# Mutating a minibinder against an actinomycete ester cyclase

The target is an ester cyclase from Actinomycetes.

Target sequence: MSEDKTTELARRFVEAAWSNSGGYATLEALAAPEFSVKYSLMPAPIEGVEAYCALLRQTRASLEDIYIKFVHVATQGNTAVFSWEGGGTHKGEIMGIPGTGGALHWTGISIVEVTDGKVTKEWGEEDSARVLRQLGVIPAGI

Starting minibinder: LSEGSRRLLAFLRSRFQTVLEASEAAARRSPDEGAELRRVEEKRRISDDFLARLEAAFEEAER

The two are predicted to dock like this:
Amino acid sequence: MSEDKTTELARRFVEAAWSNSGGYATLEALAAPEFSVKYSLMPAPIEGVEAYCALLRQTRASLEDIYIKFVHVATQGNTAVFSWEGGGTHKGEIMGIPGTGGALHWTGISIVEVTDGKVTKEWGEEDSARVLRQLGVIPAGI
Amino acid sequence: LSEGSRRLLAFLRSRFQTVLEASEAAARRSPDEGAELRRVEEKRRISDDFLARLEAAFEEAER
């Protein structure tokens, strides 16, 4: 598979995960049966697109107007790497803090592996400290 | 425990539970249900252990 096709499929996957309404059908269509995603705050990989979608739906219970904007993209072989900016509106409770209606904004990196036209793995890193500061859970300036 | 530590532990517990419940539902629909349920149970143990260790670390730091 060409690196251009790898990038296109990986971009569609990440955009579907973090679009405003959630592209769950797109995620289900693009994910391999063995799909997994690893986030730093999770002690084990999330295995299977159904579990991933459940987590994404939970996020949307608290956050609306979700967006993602890719900043840098690099692809080598079957692996696409994206840096991005993203965010949404704090509409529902997050960490016991009621929705303020305010904007939340953060950055991250997604590493996506594609094999045989399907997304097989994702690693995600996010600037969680930025979100915690915006929610007031940790002090500004840290 | 401080309020911030309690909020983080509760948040992580809720996120882990969401993933585990979805994984269990999928496993119960699998032709290989027994093996898949054992995988889910192992992830539950890892998650519970992680939360327990994190809580203990917060308690130690806040002494």

All structures and binding changes described here come from computer prediction, and none has been measured in the laboratory.

## Trial 1: S47N

S47N, in the binder's second helix, is expected to enhance affinity. Ser47 only grazes the target's Pro43, whereas the longer asparagine brushes both Pro43 and Ala44 in the same loop. Binder Val19 also gains contact with target Met42, so a snugger fit along this loop may explain the gain. The mutant becomes the incumbent, the best design so far and the basis for further mutations.

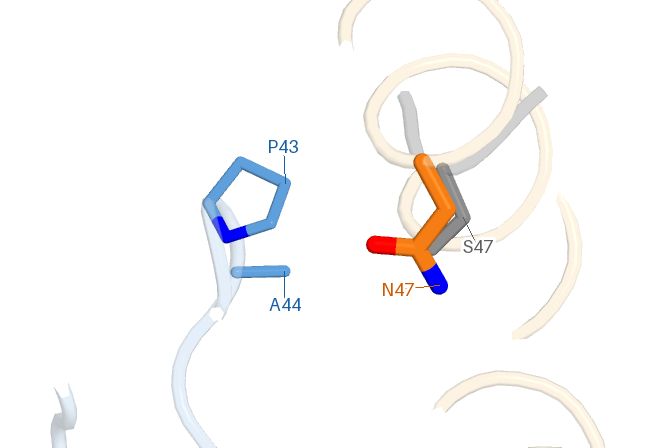
S47N beside target Pro43 and Ala44, with the old side chain in gray, the new one in orange and target residues in blue. These views use one predicted model apiece and draw its polar contacts as dashes; some don't hold up in repeat predictions, and the text doesn't count them.

## Trial 2: L1M/I46A

L1M/I46A is a poorer predicted binder than the incumbent and is dropped. Binder position 1 has no lasting contact with the target as either residue. In the second helix, Ile46 rests against target Pro43, which alanine can hardly reach, and binder Arg7 loses its packing against target Gly96. Reduced nonpolar cover for the proline is the likelier cause, although the mutations are not tested separately.

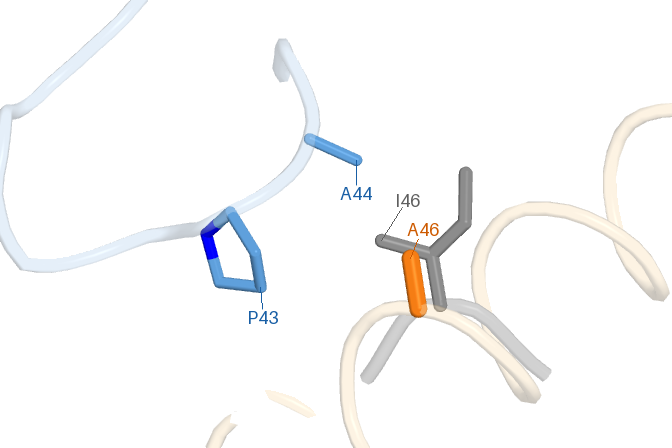
I46A with target Pro43 and Ala44.

## Trial 3: L12I/R39K

L12I/R39K is expected to reduce affinity sharply, so the incumbent stays. Binder Arg39, in the second helix, forms a salt bridge with target Glu47. Lysine keeps the charge but loses the contact, perhaps because it is shorter and lacks arginine's broad guanidinium group. In the first helix, Ile12 gives up leucine's faint contact with target Leu41, and packing against target Met42 and Ala44 declines elsewhere. Either seemingly conservative substitution could contribute.

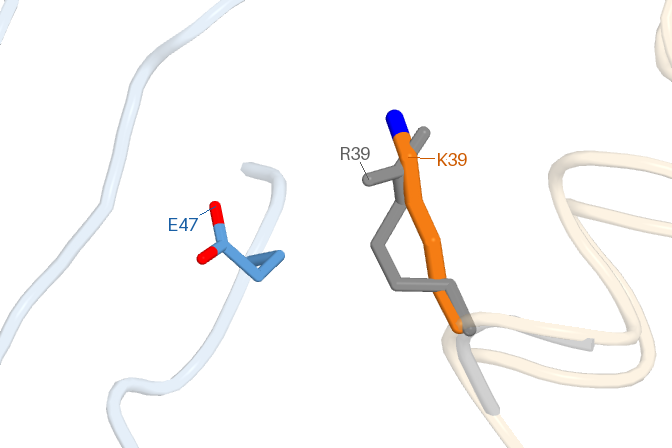
R39K with target Glu47.

## Trial 4: R15E

R15E, in the first helix, lowers predicted affinity and is rejected. Binder Arg15 lies against Leu55 on a target helix and hydrogen bonds to Thr59. Glutamate keeps the leucine contact but loses the hydrogen bond, while binder Leu8 slips off target Met95. The site appears to suit a long, positively charged hydrogen bond donor better than a shorter acid.

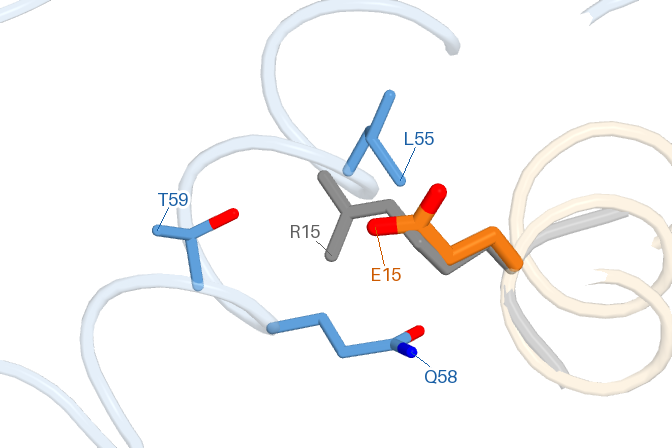
R15E with target Leu55, Gln58 and Thr59.

## Trial 5: S14Q

S14Q also gives a poorer predicted binder and is set aside. Ser14, in the binder's first helix, hydrogen bonds to target Gln58, whereas glutamine merely brushes it. Binder Arg7 gains contact with target Ile97, but Leu8 leaves target Met95 and Arg15 loses its bond to target Thr59. The longer side chain probably overshoots a nearby partner and shifts the helix.

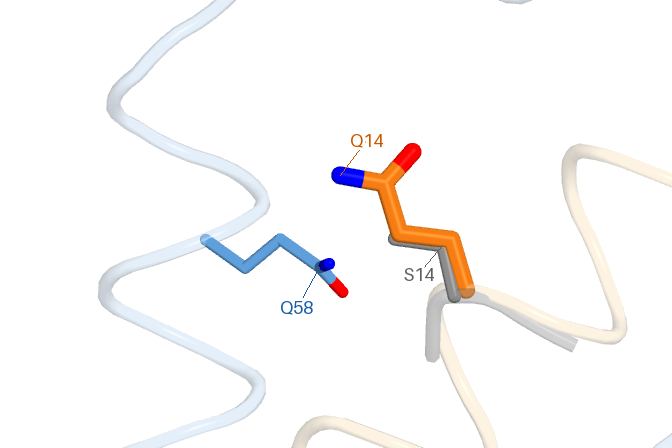
S14Q with target Gln58.

## Trial 6: Q17E/K43A

Q17E/K43A leaves predicted affinity about the same and is not adopted. Binder position 17 stays clear of the target. Lys43, in the second helix, lies against target Ala44 and Glu47, hydrogen bonds to the Pro45 backbone and forms a salt bridge with Glu47. Alanine retains only a light touch on Ala44, and binder Arg15 loses its bond to target Thr59.

New packing between binder Ile46 and target Ala44 may compensate. The lysine's polar contacts may also be worth little, since exposed charges interact well with water anyway.

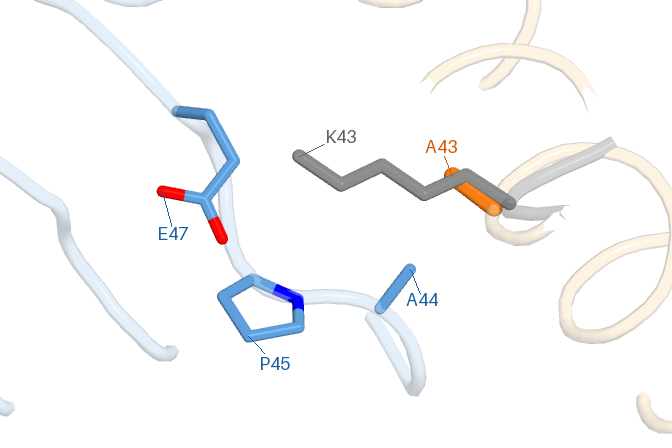
K43A with target Ala44, Pro45 and Glu47.

## Trial 7: L8W/V19P

L8W/V19P, both in the first helix, is expected to enhance affinity and becomes the incumbent. Tryptophan keeps Leu8's contact with target Met95 and extends to Leu41. Pro19 keeps valine's contacts with target Ile46 and Leu55 but trades Met42 for Ala51. The binder's Ser14 backbone and Arg15 gain hydrogen bonds to target Gln58, while Lys43 loses its bond to the target's Pro45 backbone.

Proline usually disturbs a helix because it lacks a backbone amide hydrogen. Here it may help reseat the helix against the target, though this trial cannot divide the credit between the mutations.

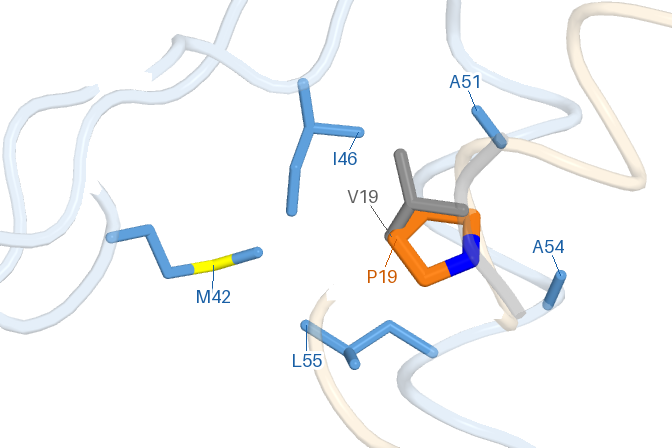
V19P with target Met42, Ile46, Ala51, Ala54 and Leu55.

## Trial 8: R15Y/S23V

R15Y/S23V is a much poorer predicted binder and is discarded. No reliable bound arrangement emerges, so only the old contacts offer clues. Binder Arg15 lies against target Leu55 and hydrogen bonds to Gln58 and Thr59, an arrangement a rigid tyrosine ring is unlikely to reproduce. Further along the first helix, Ser23 sits near target Glu47 and Ala51, where a branched valine might crowd the surface.

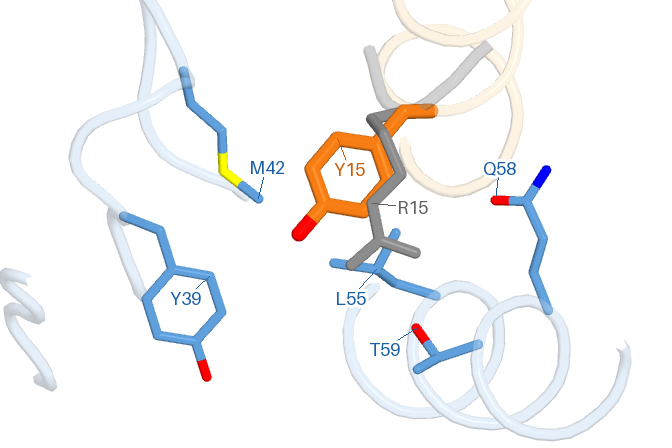
R15Y with target Tyr39, Met42, Leu55, Gln58 and Thr59.

## Trial 9: G4S/R7F/N47H

Predicted affinity falls steeply with G4S/R7F/N47H, and the incumbent is kept. The complex is too uncertain to assign new contacts. Binder Arg7, early in the first helix, hydrogen bonds to the backbone of target Met95 and Gly96, which phenylalanine's side chain cannot do. The other mutations add bulk where binder Gly4 grazes target Met95 and Asn47 grazes target Pro43 and Ala44. Any of the three could be responsible.

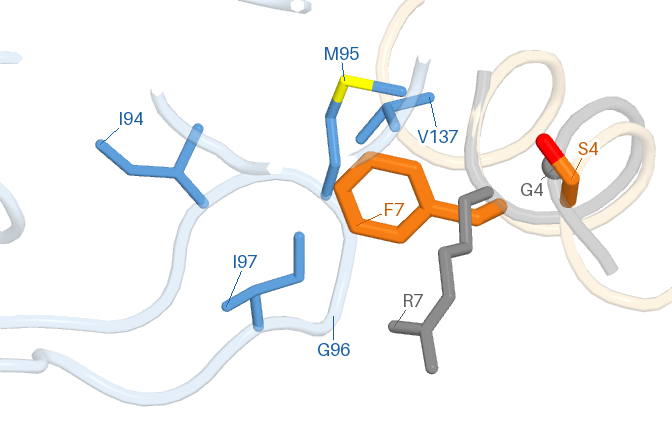
R7F and G4S, overlaid on the earlier design's pose, with target Ile94, Met95, Gly96, Ile97 and Val137.

## Trial 10: F50D

F50D alone is expected to reduce affinity greatly and is rejected. Binder Phe50, in the second helix, rests against target Pro43, and aromatic rings make good partners for proline. The mutant cannot be placed on the target with confidence. Aspartate probably removes useful nonpolar surface while putting a charge where it has no partner, and it may destabilize the helix too.

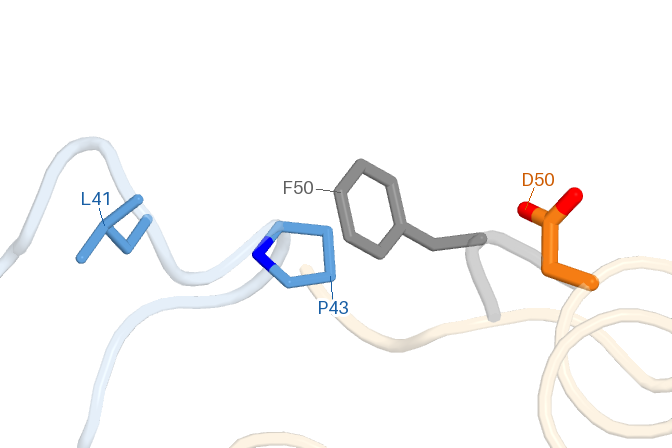
F50D, overlaid on the earlier design's pose, with target Leu41 and Pro43.

## Trial 11: K43A/N47M

K43A/N47M is a far poorer predicted binder and is not kept. Methionine lies more fully against target Pro43 and Ala44 than Asn47 does, while Ala43 gives up the salt bridge to target Glu47. Binder Phe11 gains contact with target Ile94, and Ser23 bonds to the target's Glu47 backbone. However, binder Arg39 loses its own Glu47 salt bridge, Arg7 its bond to the target's Met95 backbone, and Trp8 its contact with target Leu41.

K43A was tolerated in trial 6, which points to methionine or to the combination in this newer background. Closer local packing need not improve the whole interface.

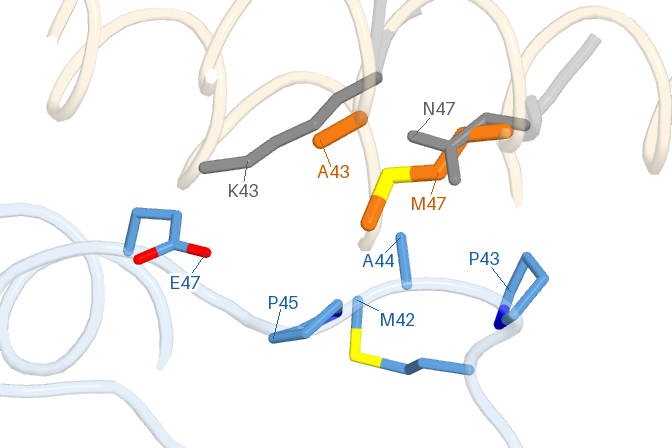
N47M and K43A with target Met42, Pro43, Ala44, Pro45 and Glu47.

## Trial 12: E36R/K43L/F58L

E36R/K43L/F58L, all in the second helix, is expected to enhance affinity and becomes the incumbent. Leu43 gives up the lysine's salt bridge but lies along target Ala44, Pro45 and Glu47. Binder positions 36 and 58 make no persistent target contact before or after.

Elsewhere, binder Phe11, Ala26 and Ile46 gain packing against target Ile94, Glu50 and Ala44, respectively. Binder Arg7 leaves target Met95, and Trp8 leaves target Leu41. Nonpolar cover of the loop by Leu43 is a plausible explanation, but the other mutations could act through charge or helix packing.

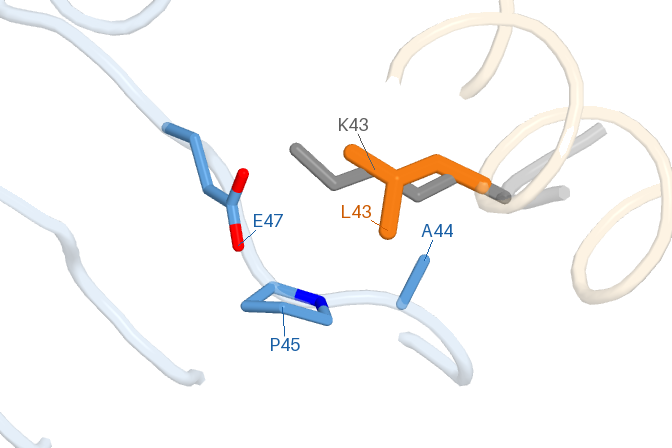
K43L with target Ala44, Pro45 and Glu47.

## Trial 13: R7Q/F11I

R7Q/F11I causes a large drop in predicted affinity and is discarded, with no dependable complex to inspect. In the incumbent's first helix, Phe11 spreads across the target loop residues Glu93, Ile94 and Met95, while Arg7 rests against Gly96. The smaller, branched isoleucine probably covers less of this loop, and glutamine lacks arginine's reach and charge.

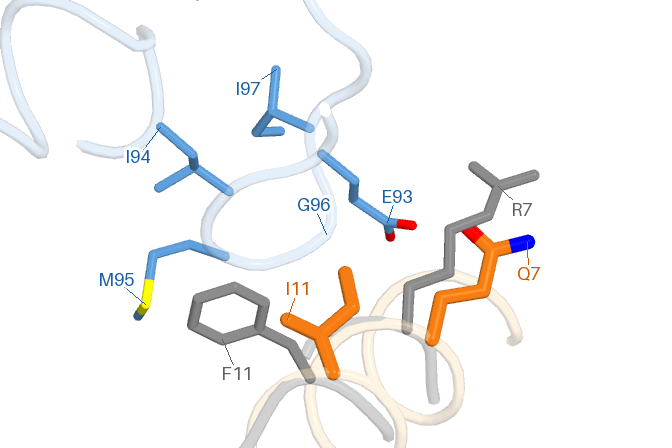
F11I and R7Q, overlaid on the earlier design's pose, with target Glu93, Ile94, Met95, Gly96 and Ile97.

## Trial 14: W8F

W8F makes little difference to predicted affinity, so Trp8 stays. Both aromatic side chains rest against target Met95, suggesting that the smaller ring supplies all the nonpolar surface needed.

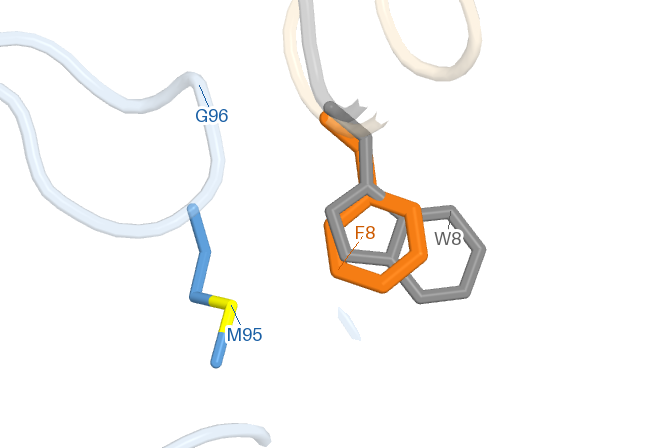
W8F with target Met95 and Gly96.

## Trial 15: R7N/F11I/F16M

R7N/F11I/F16M is expected to reduce affinity markedly and is rejected. Its position on the target is unresolved. Besides shortening the binder side chains facing target Glu93 to Gly96, it replaces Phe16, which covers target Met42 and Pro43, with a flexible methionine. F11I recurs from trial 13, but again alongside an Arg7 substitution, so it cannot be singled out.

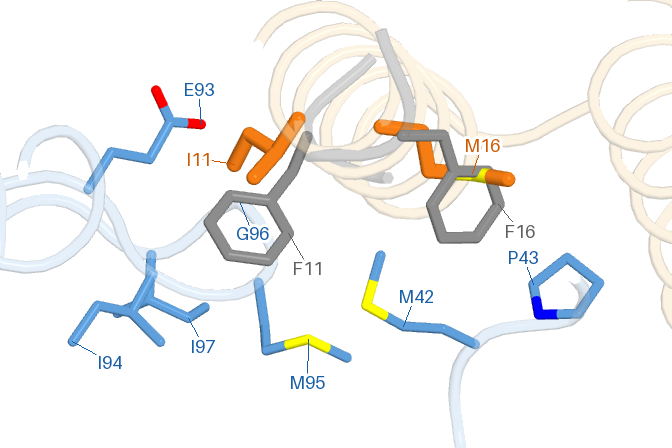
F11I and F16M, overlaid on the earlier design's pose, with target Met42, Pro43 and Glu93 to Ile97.

## Trial 16: F11R/F16L/R39A

A much poorer predicted binder results from F11R/F16L/R39A, and the incumbent stands. No credible complex is obtained. Arg11 would bring a charge near target Ile94 and Met95, Leu16 would offer less surface to target Met42 and Pro43, and Ala39 cannot form the salt bridge to target Glu47. Three separate anchors change at once, so their shares are unknown.

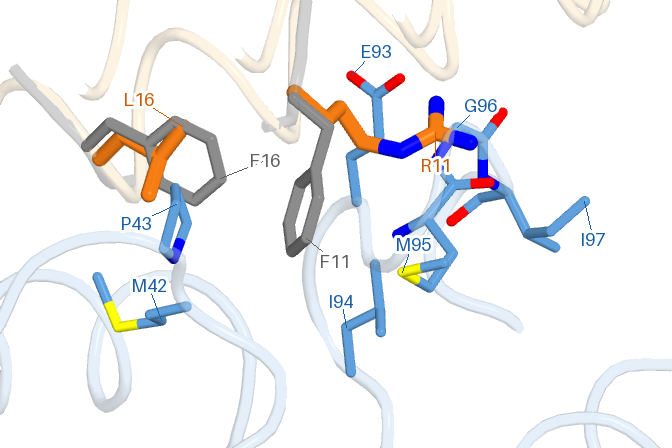
F16L and F11R, overlaid on the earlier design's pose, with target Met42, Pro43 and Glu93 to Ile97.

## Trial 17: S23L/L43Y/N47Q

S23L/L43Y/N47Q is expected to weaken binding severely and is dropped. Binder Ser23 now hydrogen bonds to the target's Glu47 backbone, which a leucine side chain cannot do. Tyr43 and Gln47 also enlarge the binder residues facing target Pro43 to Glu47. Crowding along this loop is plausible, but the modelled complex is too uncertain to confirm it.

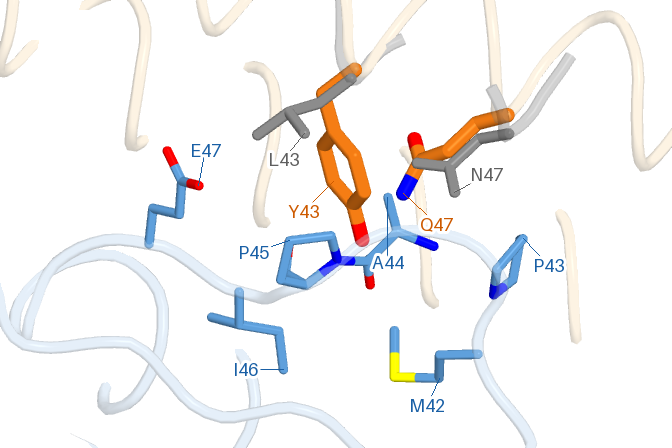
L43Y and N47Q, overlaid on the earlier design's pose, with target Met42 to Glu47.

## Trial 18: R36K

With R36K, predicted affinity is essentially unchanged, and Arg36 is retained. Neither side chain engages the target consistently. Since both are positive, this trial does not show whether charge matters here.

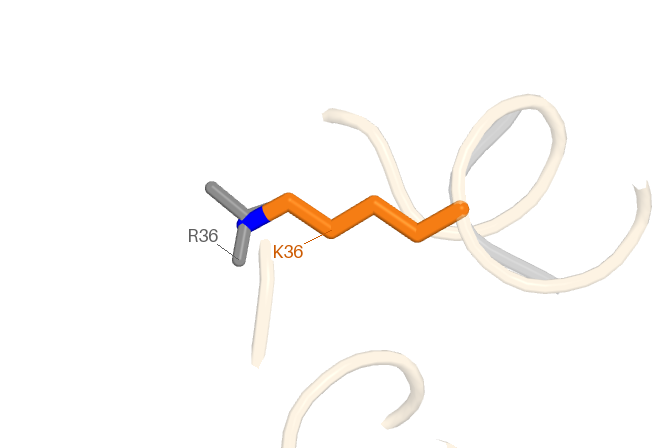
R36K, with no target residue near enough to be drawn.

## Trial 19: W8L

W8L, which restores the starting residue, has no appreciable effect on predicted affinity and is not adopted. Leucine contacts target Met95 just as tryptophan does. This hints that V19P drove the gain in trial 7, although Trp8 then had a contact with target Leu41 that it has since lost.

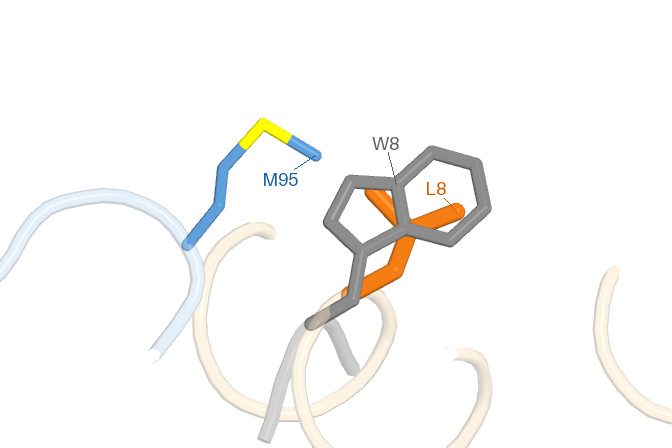
W8L with target Met95.

## The final design

The best design is the incumbent from trial 12, carrying L8W/V19P/E36R/K43L/S47N/F58L. It is a far better predicted binder than the starting sequence, and its interface is modelled with confidence.

Final sequence: LSEGSRRWLAFLRSRFQTPLEASEAAARRSPDEGARLRRVEELRRINDDFLARLEAALEEAER

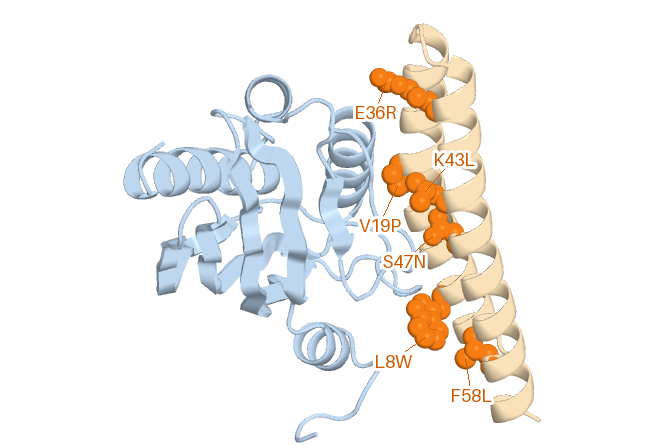
The final complex, with the target in pale blue, the binder in pale orange and side chains that differ from the start as orange spheres.

## What the target wants from a binder

Along the target loop from Met42 to Glu47, the predictions favor nonpolar cover from binder Phe16, Leu43, Ile46 and Phe50, with a modest asparagine at position 47. Target Glu47 is served by a salt bridge from binder Arg39 and a backbone hydrogen bond from Ser23.

On the target helix, they favor a compact proline at binder position 19 against Ala51 and Leu55. Binder Ser14, Arg15 and Thr18 hydrogen bond to target Gln58, and Arg15 also reaches Thr59.

At the target loop from Glu93 to Gly96, they favor keeping binder Phe11 and Arg7, although these were changed only in combinations. Binder position 8 accepts leucine, phenylalanine or tryptophan against target Met95.

Single mutations argue against an acid at binder position 15 or 50 and against lengthening Ser14 to glutamine. Less directly, the combinations argue against trimming Ile46, replacing Arg39 or the interface phenylalanines, and adding bulk at positions 23 and 47.